Computed redesign of a 71-residue minibinder against a DUF2267 domain-containing protein

A loop tryptophan was the most distinctive feature of the target site, a large aromatic side chain set beside helices that supplied most of the remaining contact surface. The target was a DUF2267 domain-containing protein from Tunicatimonas pelagia, and the sequence shown may be one domain of it. Structures and outcomes alike were calculated here, not measured, so whether any of these designs really binds is unknown.

Target sequence: MPKLSQYHRLHLTYLDEILVPIARELGYSENTEQALALIESLFSTICRILPFSQAIQLFTALPLPFQALTLGRWEVDRWLPNPITSLSDLLDEVVASHPQLYPKGETGKVLAQHTLLAIMKVVSVHTSPPELEQIISVLPSDARERIYASIALYHHNQINTPTSKVSTL

Starting binder sequence: HLSEEEEQKAIDEFRYEIVKRALVPIDKYFEITGDADEVIEILKDMLEVTKAEKSQEAIRELLAYVKRKKQ

Computed backbone of the complex, before any changes:
Amino acid sequence: MPKLSQYHRLHLTYLDEILVPIARELGYSENTEQALALIESLFSTICRILPFSQAIQLFTALPLPFQALTLGRWEVDRWLPNPITSLSDLLDEVVASHPQLYPKGETGKVLAQHTLLAIMKVVSVHTSPPELEQIISVLPSDARERIYASIALYHHNQINTPTSKVSTL
Amino acid sequence: HLSEEEEQKAIDEFRYEIVKRALVPIDKYFEITGDADEVIEILKDMLEVTKAEKSQEAIRELLAYVKRKKQ
């Protein structure tokens, strides 16, 4: 077990580099416990509803800290009668599967969508364009435009801050 | 503060632990479905994106097992 304590310390360091930015996108300043629960609810739902080969495809493209979050979430012998094919149905399933975590009604669905977009913004900083495309490709096709638009806006806001490349010249 | 060499070694060992953990549900999926062709494709895809020698060895071990069971 000595390897595990060393790996846990490194894993927590990477989660701070991922988890803190996501928490800030969600409005949870430095309190990351709620953000982590929301992130896990998204991955748990996605990993449960995807065909197993697509769940592995997602896993292999994810940055290492997110790979660690997906382990143990796979329900290998569980299949939905009908695959989820829309972003709206995915978000409904997230909320329905985690009633203690999400407010009832539209507010919960908005929170689930906000969480997905926050994850994708931060993931995009840590992936190559092909890896990002592979991740987005396992999500409902109607989410694609919204995700890429959110990512583009996120990067645009980073460029226009005083800490951009222009400010260091 | 870890040196760059020490940090890379720790990252590689963490990747190895992650790969070992991921092979467990893949092995279980094979036991449940018996679908050797799908599992072979999954493992080949994982191997293609895996750089660390220890991780590749673990994937190849399960791949060899599944190929043997297919015959």

The tryptophan was target Trp74. Near it the target offered a largely greasy surface that included Phe52, Ile56, Phe59, Leu64 and Leu71, while Tyr7, His11 and Tyr14 added rings that also carry polar groups. In the starting model, the binder's first helix made most of the contacts: its Phe14, Ile18, Ala22, Pro25, Ile26 and Tyr29 all lay against the target, with Pro25 touching Trp74. The second helix contributed Ile42, Met46 and Val49. In each round, one or two changes were made to the best design so far, called the template, and the result was compared with it.

Round 1. The change was Tyr29→Leu, in the binder's first helix. Tyr29 had rested against target Phe52 and Trp79. The change was predicted to be severely damaging, and the template stayed as it was. The model gave no reliable placement for the variant, so its contacts could not be read. Leucine is greasy but smaller than tyrosine, and has neither a ring nor a hydroxyl; the loss of one or more of these features probably mattered.

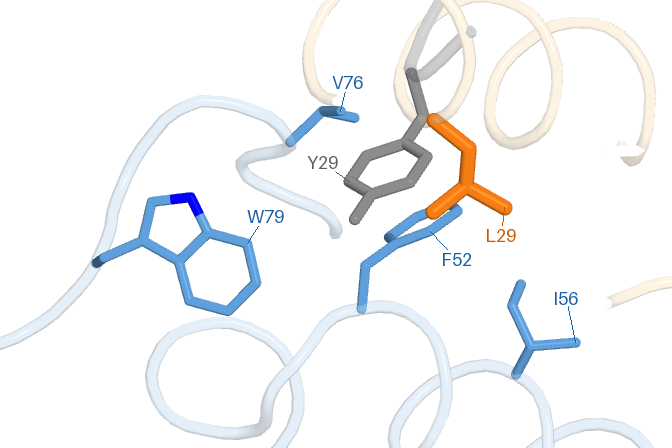
Close-up of Tyr29→Leu laid onto the earlier design's pose, with the old side chain in gray, the new one in orange and target Phe52, Ile56, Val76 and Trp79 in blue. Only one of the repeated predictions is pictured each time, with dashes for its possible hydrogen bonds; some don't hold up in repeat predictions, and the text doesn't count them.

Round 2. Two changes were made together in the first helix, Glu13→Pro + Ile26→Glu. Glu13 had hydrogen-bonded to target Tyr7 and lain against it, while Ile26 had sat on target Phe52 and Ile56. A large predicted loss followed, and neither change was kept. The binding pose could no longer be predicted with confidence. Proline tends to break helices, and a charged glutamate is a poor match for a greasy patch, so either change could plausibly have done the harm; the round could not separate them.

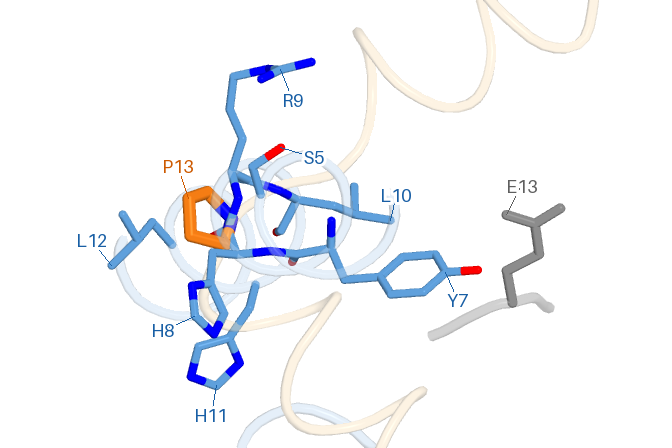
Close-up of Glu13→Pro laid onto the earlier design's pose, with target Ser5, Tyr7, His8, Arg9, Leu10, His11 and Leu12.

Round 3. The change was Ile18→Pro, at the middle of the first helix's contact surface. Ile18 had been in contact with target Phe59, Leu64, Ala68 and Leu71. The prediction was again heavily damaging, and the template was retained. No dependable pose emerged from which to read new contacts. The likely reason was proline's poor fit within a helix, perhaps together with the loss of isoleucine's larger greasy side chain.

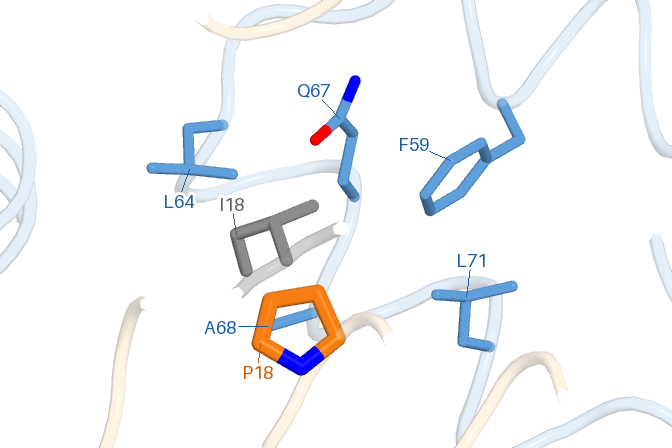
Close-up of Ile18→Pro, with target Phe59, Leu64, Gln67, Ala68 and Leu71.

Round 4. The change was Ile11→Met, toward the start of the first helix. Ile11 had touched only target Tyr14. This change was predicted to be advantageous, and the variant became the new template. Met11 kept the contact with target Tyr14 and added target Leu10 and Leu64. Elsewhere, binder Ile18 gained target Gln67, while binder Val49 lost target Thr60. Methionine's longer, flexible and still greasy side chain probably allowed the wider reach.

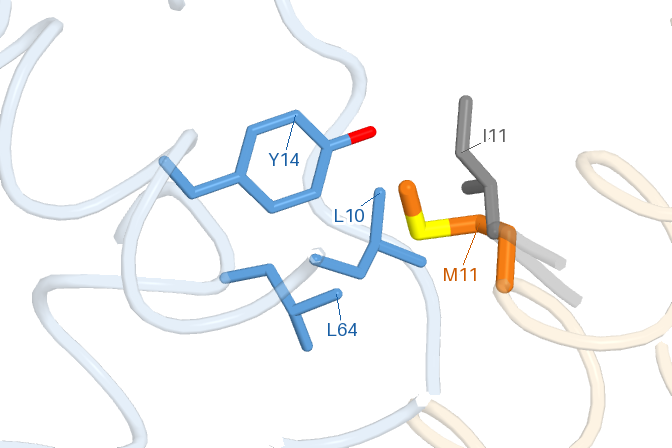
Close-up of Ile11→Met, with target Leu10, Tyr14 and Leu64.

Round 5. The change was Phe14→Tyr, in the first helix. In the template, Phe14 had lain against target His11 and Leu64. The result was a predicted gain, and Tyr14 was carried forward. The new side chain touched target Tyr7, Leu10, His11 and Leu64, and also formed a hydrogen bond to target His11. Binder Ile18 meanwhile lost its contacts with target Gln67 and Leu71. Tyrosine keeps phenylalanine's ring and adds a hydroxyl, which probably suited a site where greasy residues surround a histidine.

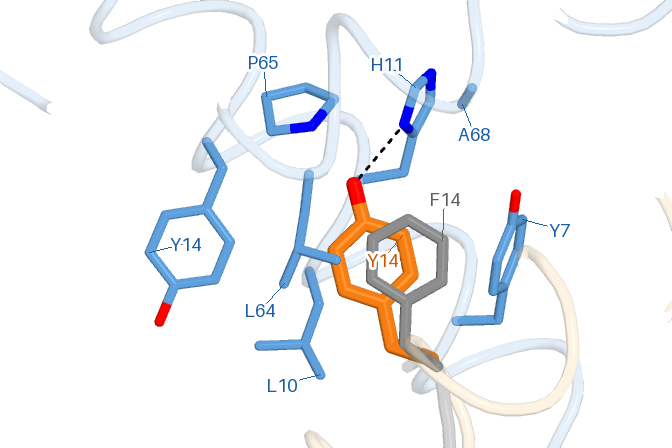
Close-up of Phe14→Tyr, with target Tyr7, Leu10, His11, Tyr14, Leu64, Pro65 and Ala68.

Round 6. The paired changes were Glu7→Arg + Ala22→Phe. Glu7, near the start of the first helix, had no steady contact with the target; Ala22, farther along, had touched target Phe59. Together they were predicted to be damaging, and the template did not change. Arg7 also found no steady partner, whereas Phe22 reached target Ile56, Phe59, Thr60, Gln67, Leu71 and Leu169. Binder Arg15 lost target Leu64, and binder Ile18 lost target Phe59. The bulky ring may have disturbed its neighbors, but the pairing left each change's share unknown.

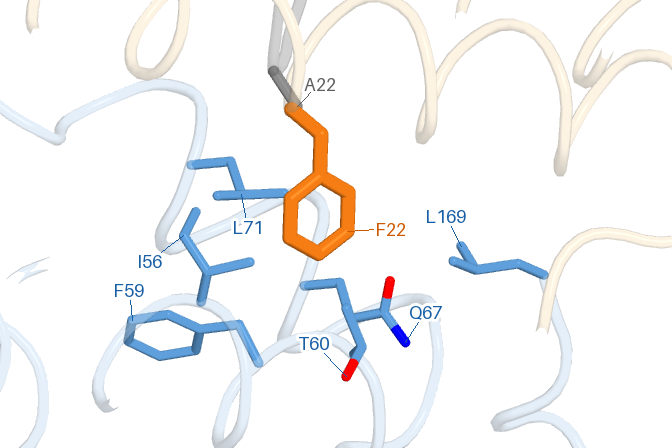
Close-up of Ala22→Phe, with target Ile56, Phe59, Thr60, Gln67, Leu71 and Leu169.

Round 7. The change was Glu38→Phe, in the binder's second helix. Glu38 had made only marginal contact with target Ser53. A predicted loss resulted, and Glu38 remained in the template. Phe38 lay against target Phe52 and Ser53, while binder Ile42 gave up its contact with Ser53. The added aromatic contact therefore did not bring a better prediction, and the contacts alone do not explain why.

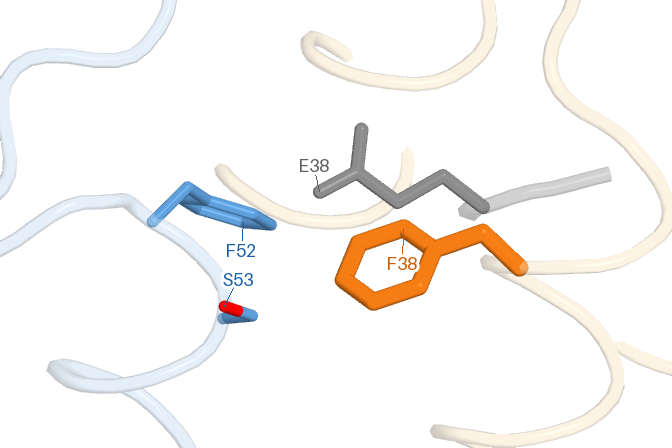
Close-up of Glu38→Phe, with target Phe52 and Ser53.

Round 8. The change was Tyr14→Met, at the position altered in round 5. Binder Tyr14 had touched target Tyr7, Leu10, His11 and Leu64 and hydrogen-bonded to His11. The swap was predicted to be damaging, so tyrosine stayed. Met14 held all four of those contacts and added target Tyr14, and binder Ile18 regained target Gln67 and Leu71. What disappeared was the hydrogen bond to His11. Methionine has neither a hydroxyl nor an aromatic ring, which probably outweighed the extra greasy contact.

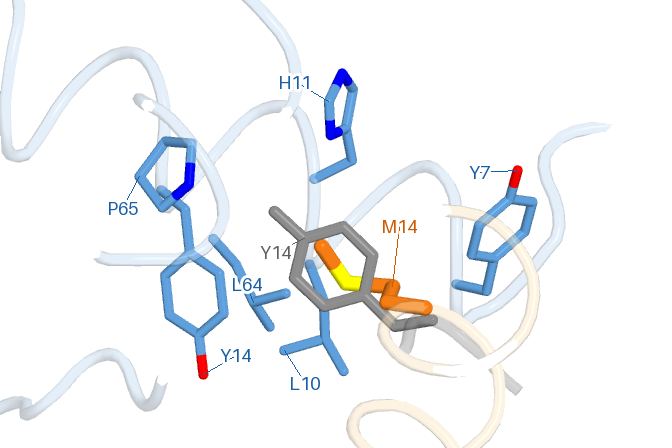
Close-up of Tyr14→Met, with target Tyr7, Leu10, His11, Tyr14, Leu64 and Pro65.

Round 9. The change was Glu38→Tyr, returning to the second-helix position of round 7. As before, Glu38 had only grazed target Ser53. Tyrosine here was predicted to be damaging, and the template was left alone. Tyr38 made a fuller contact with Ser53, but binder Ile26 lost target Phe52 and binder Ile42 lost Ser53. A large ring may have fitted poorly at this position, though the contacts do not settle the matter.

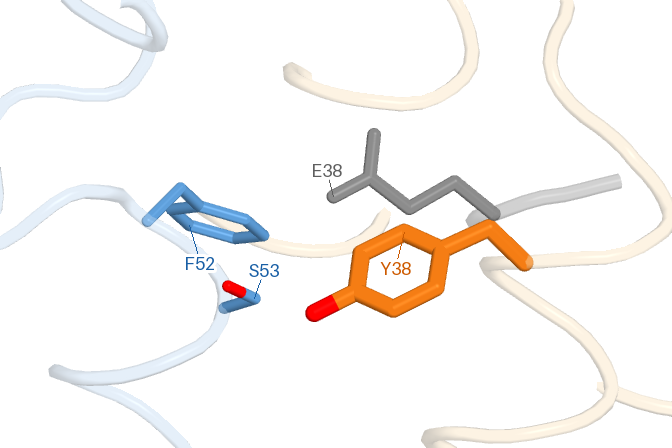
Close-up of Glu38→Tyr, with target Phe52 and Ser53.

Round 10. The change was Tyr29→Leu, the same substitution as in round 1, now made in the improved template. Here Tyr29 had touched target Phe52 and Val76. The predicted loss was large once more, and the tyrosine was kept. Again the variant had no trustworthy pose. The repeat showed that the earlier gains at binder positions 11 and 14 did not make leucine acceptable here, in keeping with a need for tyrosine's size, ring or hydroxyl.

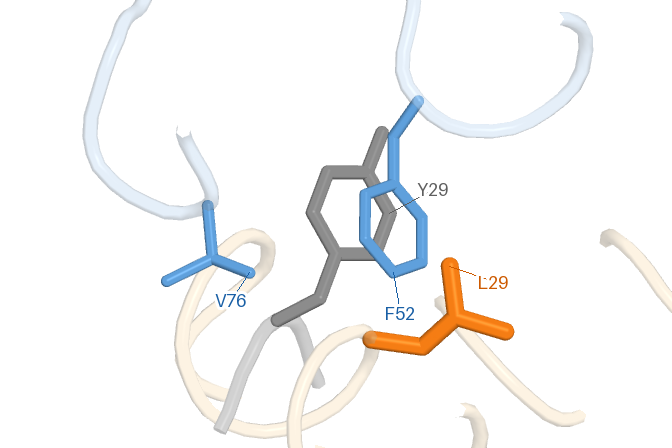
Close-up of Tyr29→Leu laid onto the earlier design's pose, with target Phe52 and Val76.

Round 11. Two first-helix changes were combined, Glu17→Gly + Lys28→Glu. Glu17 had lain against target Tyr7, and Lys28 against target Val76. The pair was predicted to be strongly damaging, and the template carried on without it. Gly17 had no steady contact with the target, while Glu28 still touched Val76. Glycine has no side chain to replace the lost contact and tends to loosen helices, which may have contributed, but the reversed charge at position 28 could not be ruled out.

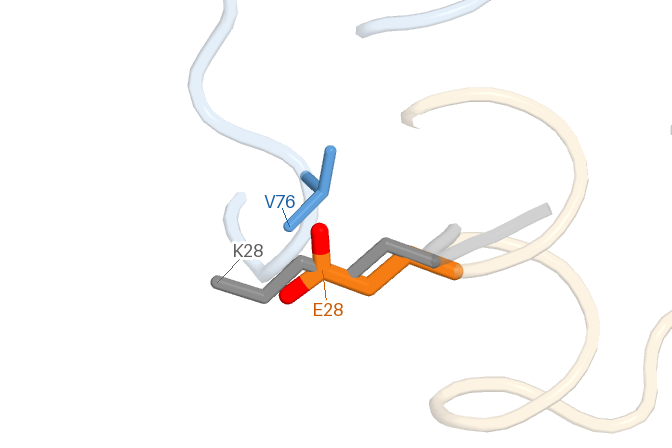
Close-up of Lys28→Glu, with target Val76.

Round 12. The changes were Ile18→Ala + Ile32→Asp, both in the first helix. Ile18 had contacted target Phe59, Leu64 and Ala68; Ile32 had contacted target Val76 and Asp77. Their combination brought a large predicted loss, and both isoleucines were retained. The model could not place the variant reliably. Alanine offers much less greasy surface than isoleucine, and aspartate would bring a negative charge close to target Asp77, so both changes were plausible causes.

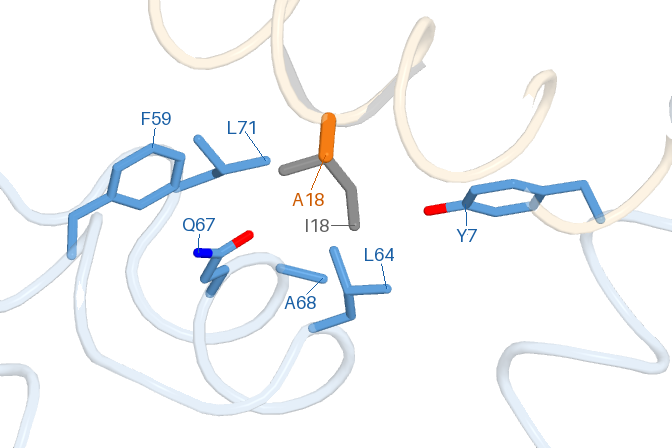
Close-up of Ile18→Ala laid onto the earlier design's pose, with target Tyr7, Phe59, Leu64, Gln67, Ala68 and Leu71.

Round 13. The paired changes were Arg15→Glu, in the first helix, and Glu38→Leu, in the second, written together as Arg15→Glu + Glu38→Leu. Arg15 had rested on target Leu64, and Glu38 had just reached target Ser53. The pair was predicted to be advantageous and became the new template. Glu15 kept the Leu64 contact, and Leu38 settled against Ser53. Binder Met11 gained Leu64, and binder Glu13 gained target Gln6 and Leu10, while binder Ile42 lost Ser53. Leucine is greasy yet less bulky than the rings that failed at position 38, which may have helped, but the credit could not be divided between the two changes.

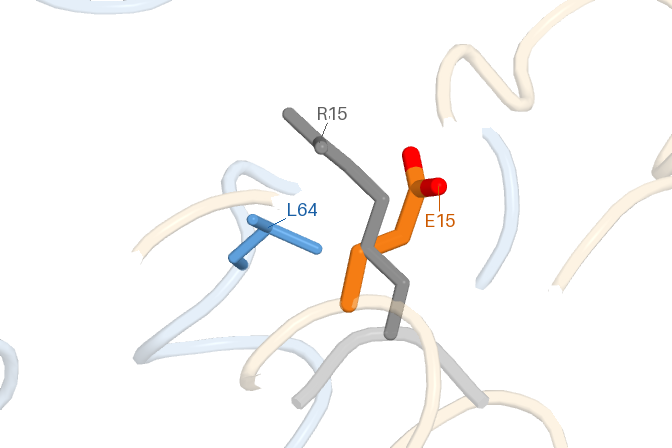
Close-up of Arg15→Glu, with target Leu64.

Round 14. The change was Ala22→Gly, in the first helix. Ala22 had touched target Phe59 and Trp74. Removing its single methyl group was predicted to be severely damaging, and alanine stayed in the template. No reliable pose was available for comparison. Glycine makes a helix more flexible and gives up the small greasy contact, and either effect could account for the loss.

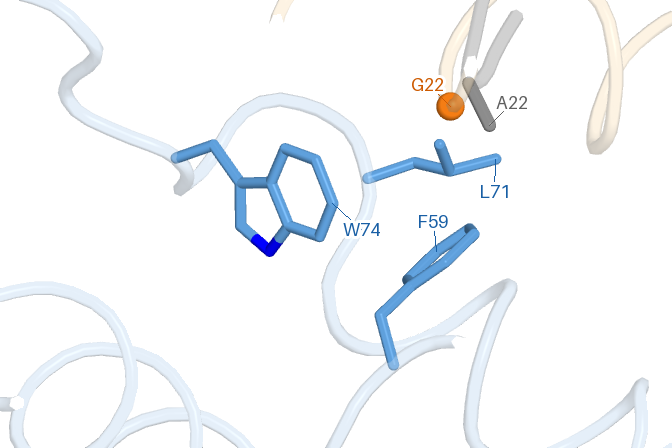
Close-up of Ala22→Gly, with target Phe59, Leu71 and Trp74.

Round 15. The change was Glu7→Trp, near the start of the first helix. Glu7 had come only marginally close to target Tyr14. Tryptophan was predicted to be damaging, and the template was unchanged. Trp7 lay on target Leu10, and target Tyr7 gained a contact from binder Ile18 and a hydrogen bond from binder Arg21. In exchange, binder Met11 lost Leu64, and binder Glu13 lost Gln6 and Leu10. The large side chain probably disturbed contacts that were already in place.

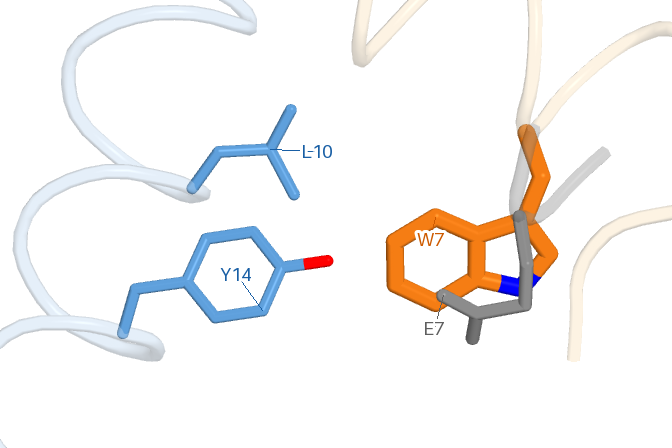
Close-up of Glu7→Trp, with target Leu10 and Tyr14.

Round 16. The change was Tyr14→Gln, again at binder position 14. Tyr14 had touched target Tyr7, Leu10, His11, Tyr14, Leu64 and Pro65 and hydrogen-bonded to His11. The change was predicted to be heavily damaging, and tyrosine was kept. The variant yielded no confident placement. Glutamine is polar but has no aromatic ring, so polarity alone was probably not enough among these largely greasy neighbors.

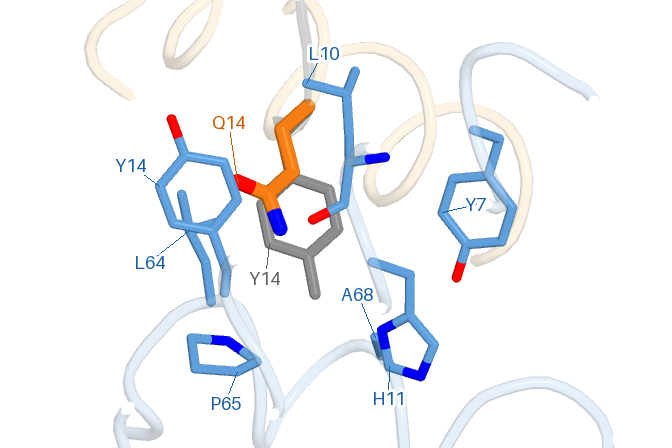
Close-up of Tyr14→Gln laid onto the earlier design's pose, with target Tyr7, Leu10, His11, Tyr14, Leu64, Pro65 and Ala68.

The best design overall was the template from round 13, which differed from the start by Ile11→Met, Phe14→Tyr, Arg15→Glu and Glu38→Leu. It was predicted to be far better than the starting design, with a confidently modelled interface.

Final binder sequence: HLSEEEEQKAMDEYEYEIVKRALVPIDKYFEITGDADLVIEILKDMLEVTKAEKSQEAIRELLAYVKRKKQ

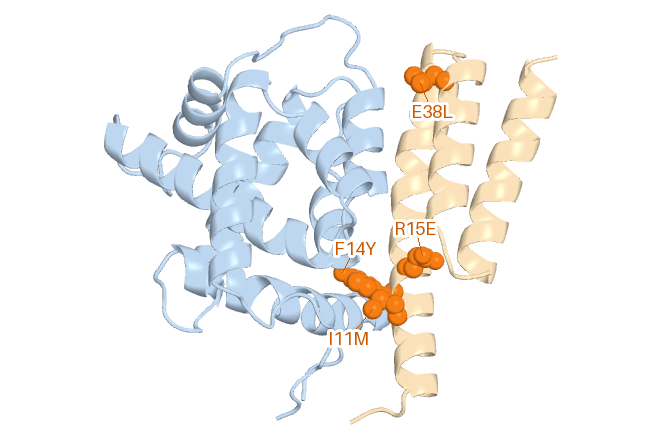
The whole final complex, with the target in pale blue, the binder in pale orange and the side chains that differ from the start as orange spheres.

What this target wanted from a binder, as far as the predictions showed, was a well-formed first helix with a greasy face and a few well-placed polar groups. Position 14 was the clearest case. Tyrosine was favored over phenylalanine, methionine and glutamine, which points to an aromatic ring that can also hydrogen-bond to target His11. Position 11 favored methionine, long and greasy, against target Tyr14 and Leu64.

Farther along the helix, position 18 favored isoleucine against target Phe59, Leu64, Ala68 and Leu71; proline failed there alone, and alanine failed alongside another change. Position 22 favored alanine beside Phe59 and Trp74. Glycine was badly damaging, and phenylalanine did worse despite touching more of the target, though it was tried with a second change. Position 29 favored tyrosine over leucine in two different templates.

Other lessons were less certain. At position 38, both aromatic rings were unfavorable, while leucine appeared in a successful pair with glutamate at position 15. Glu13, Glu17, Ile26, Lys28 and Ile32 were altered only in damaging pairs, so keeping them was the cautious choice. At position 7, tryptophan was unfavorable, and arginine was tried only in a losing pair. Overall, the predictions favored avoiding proline and glycine within the contacting helix, avoiding charge on its greasy face, and not judging a change by its number of contacts alone.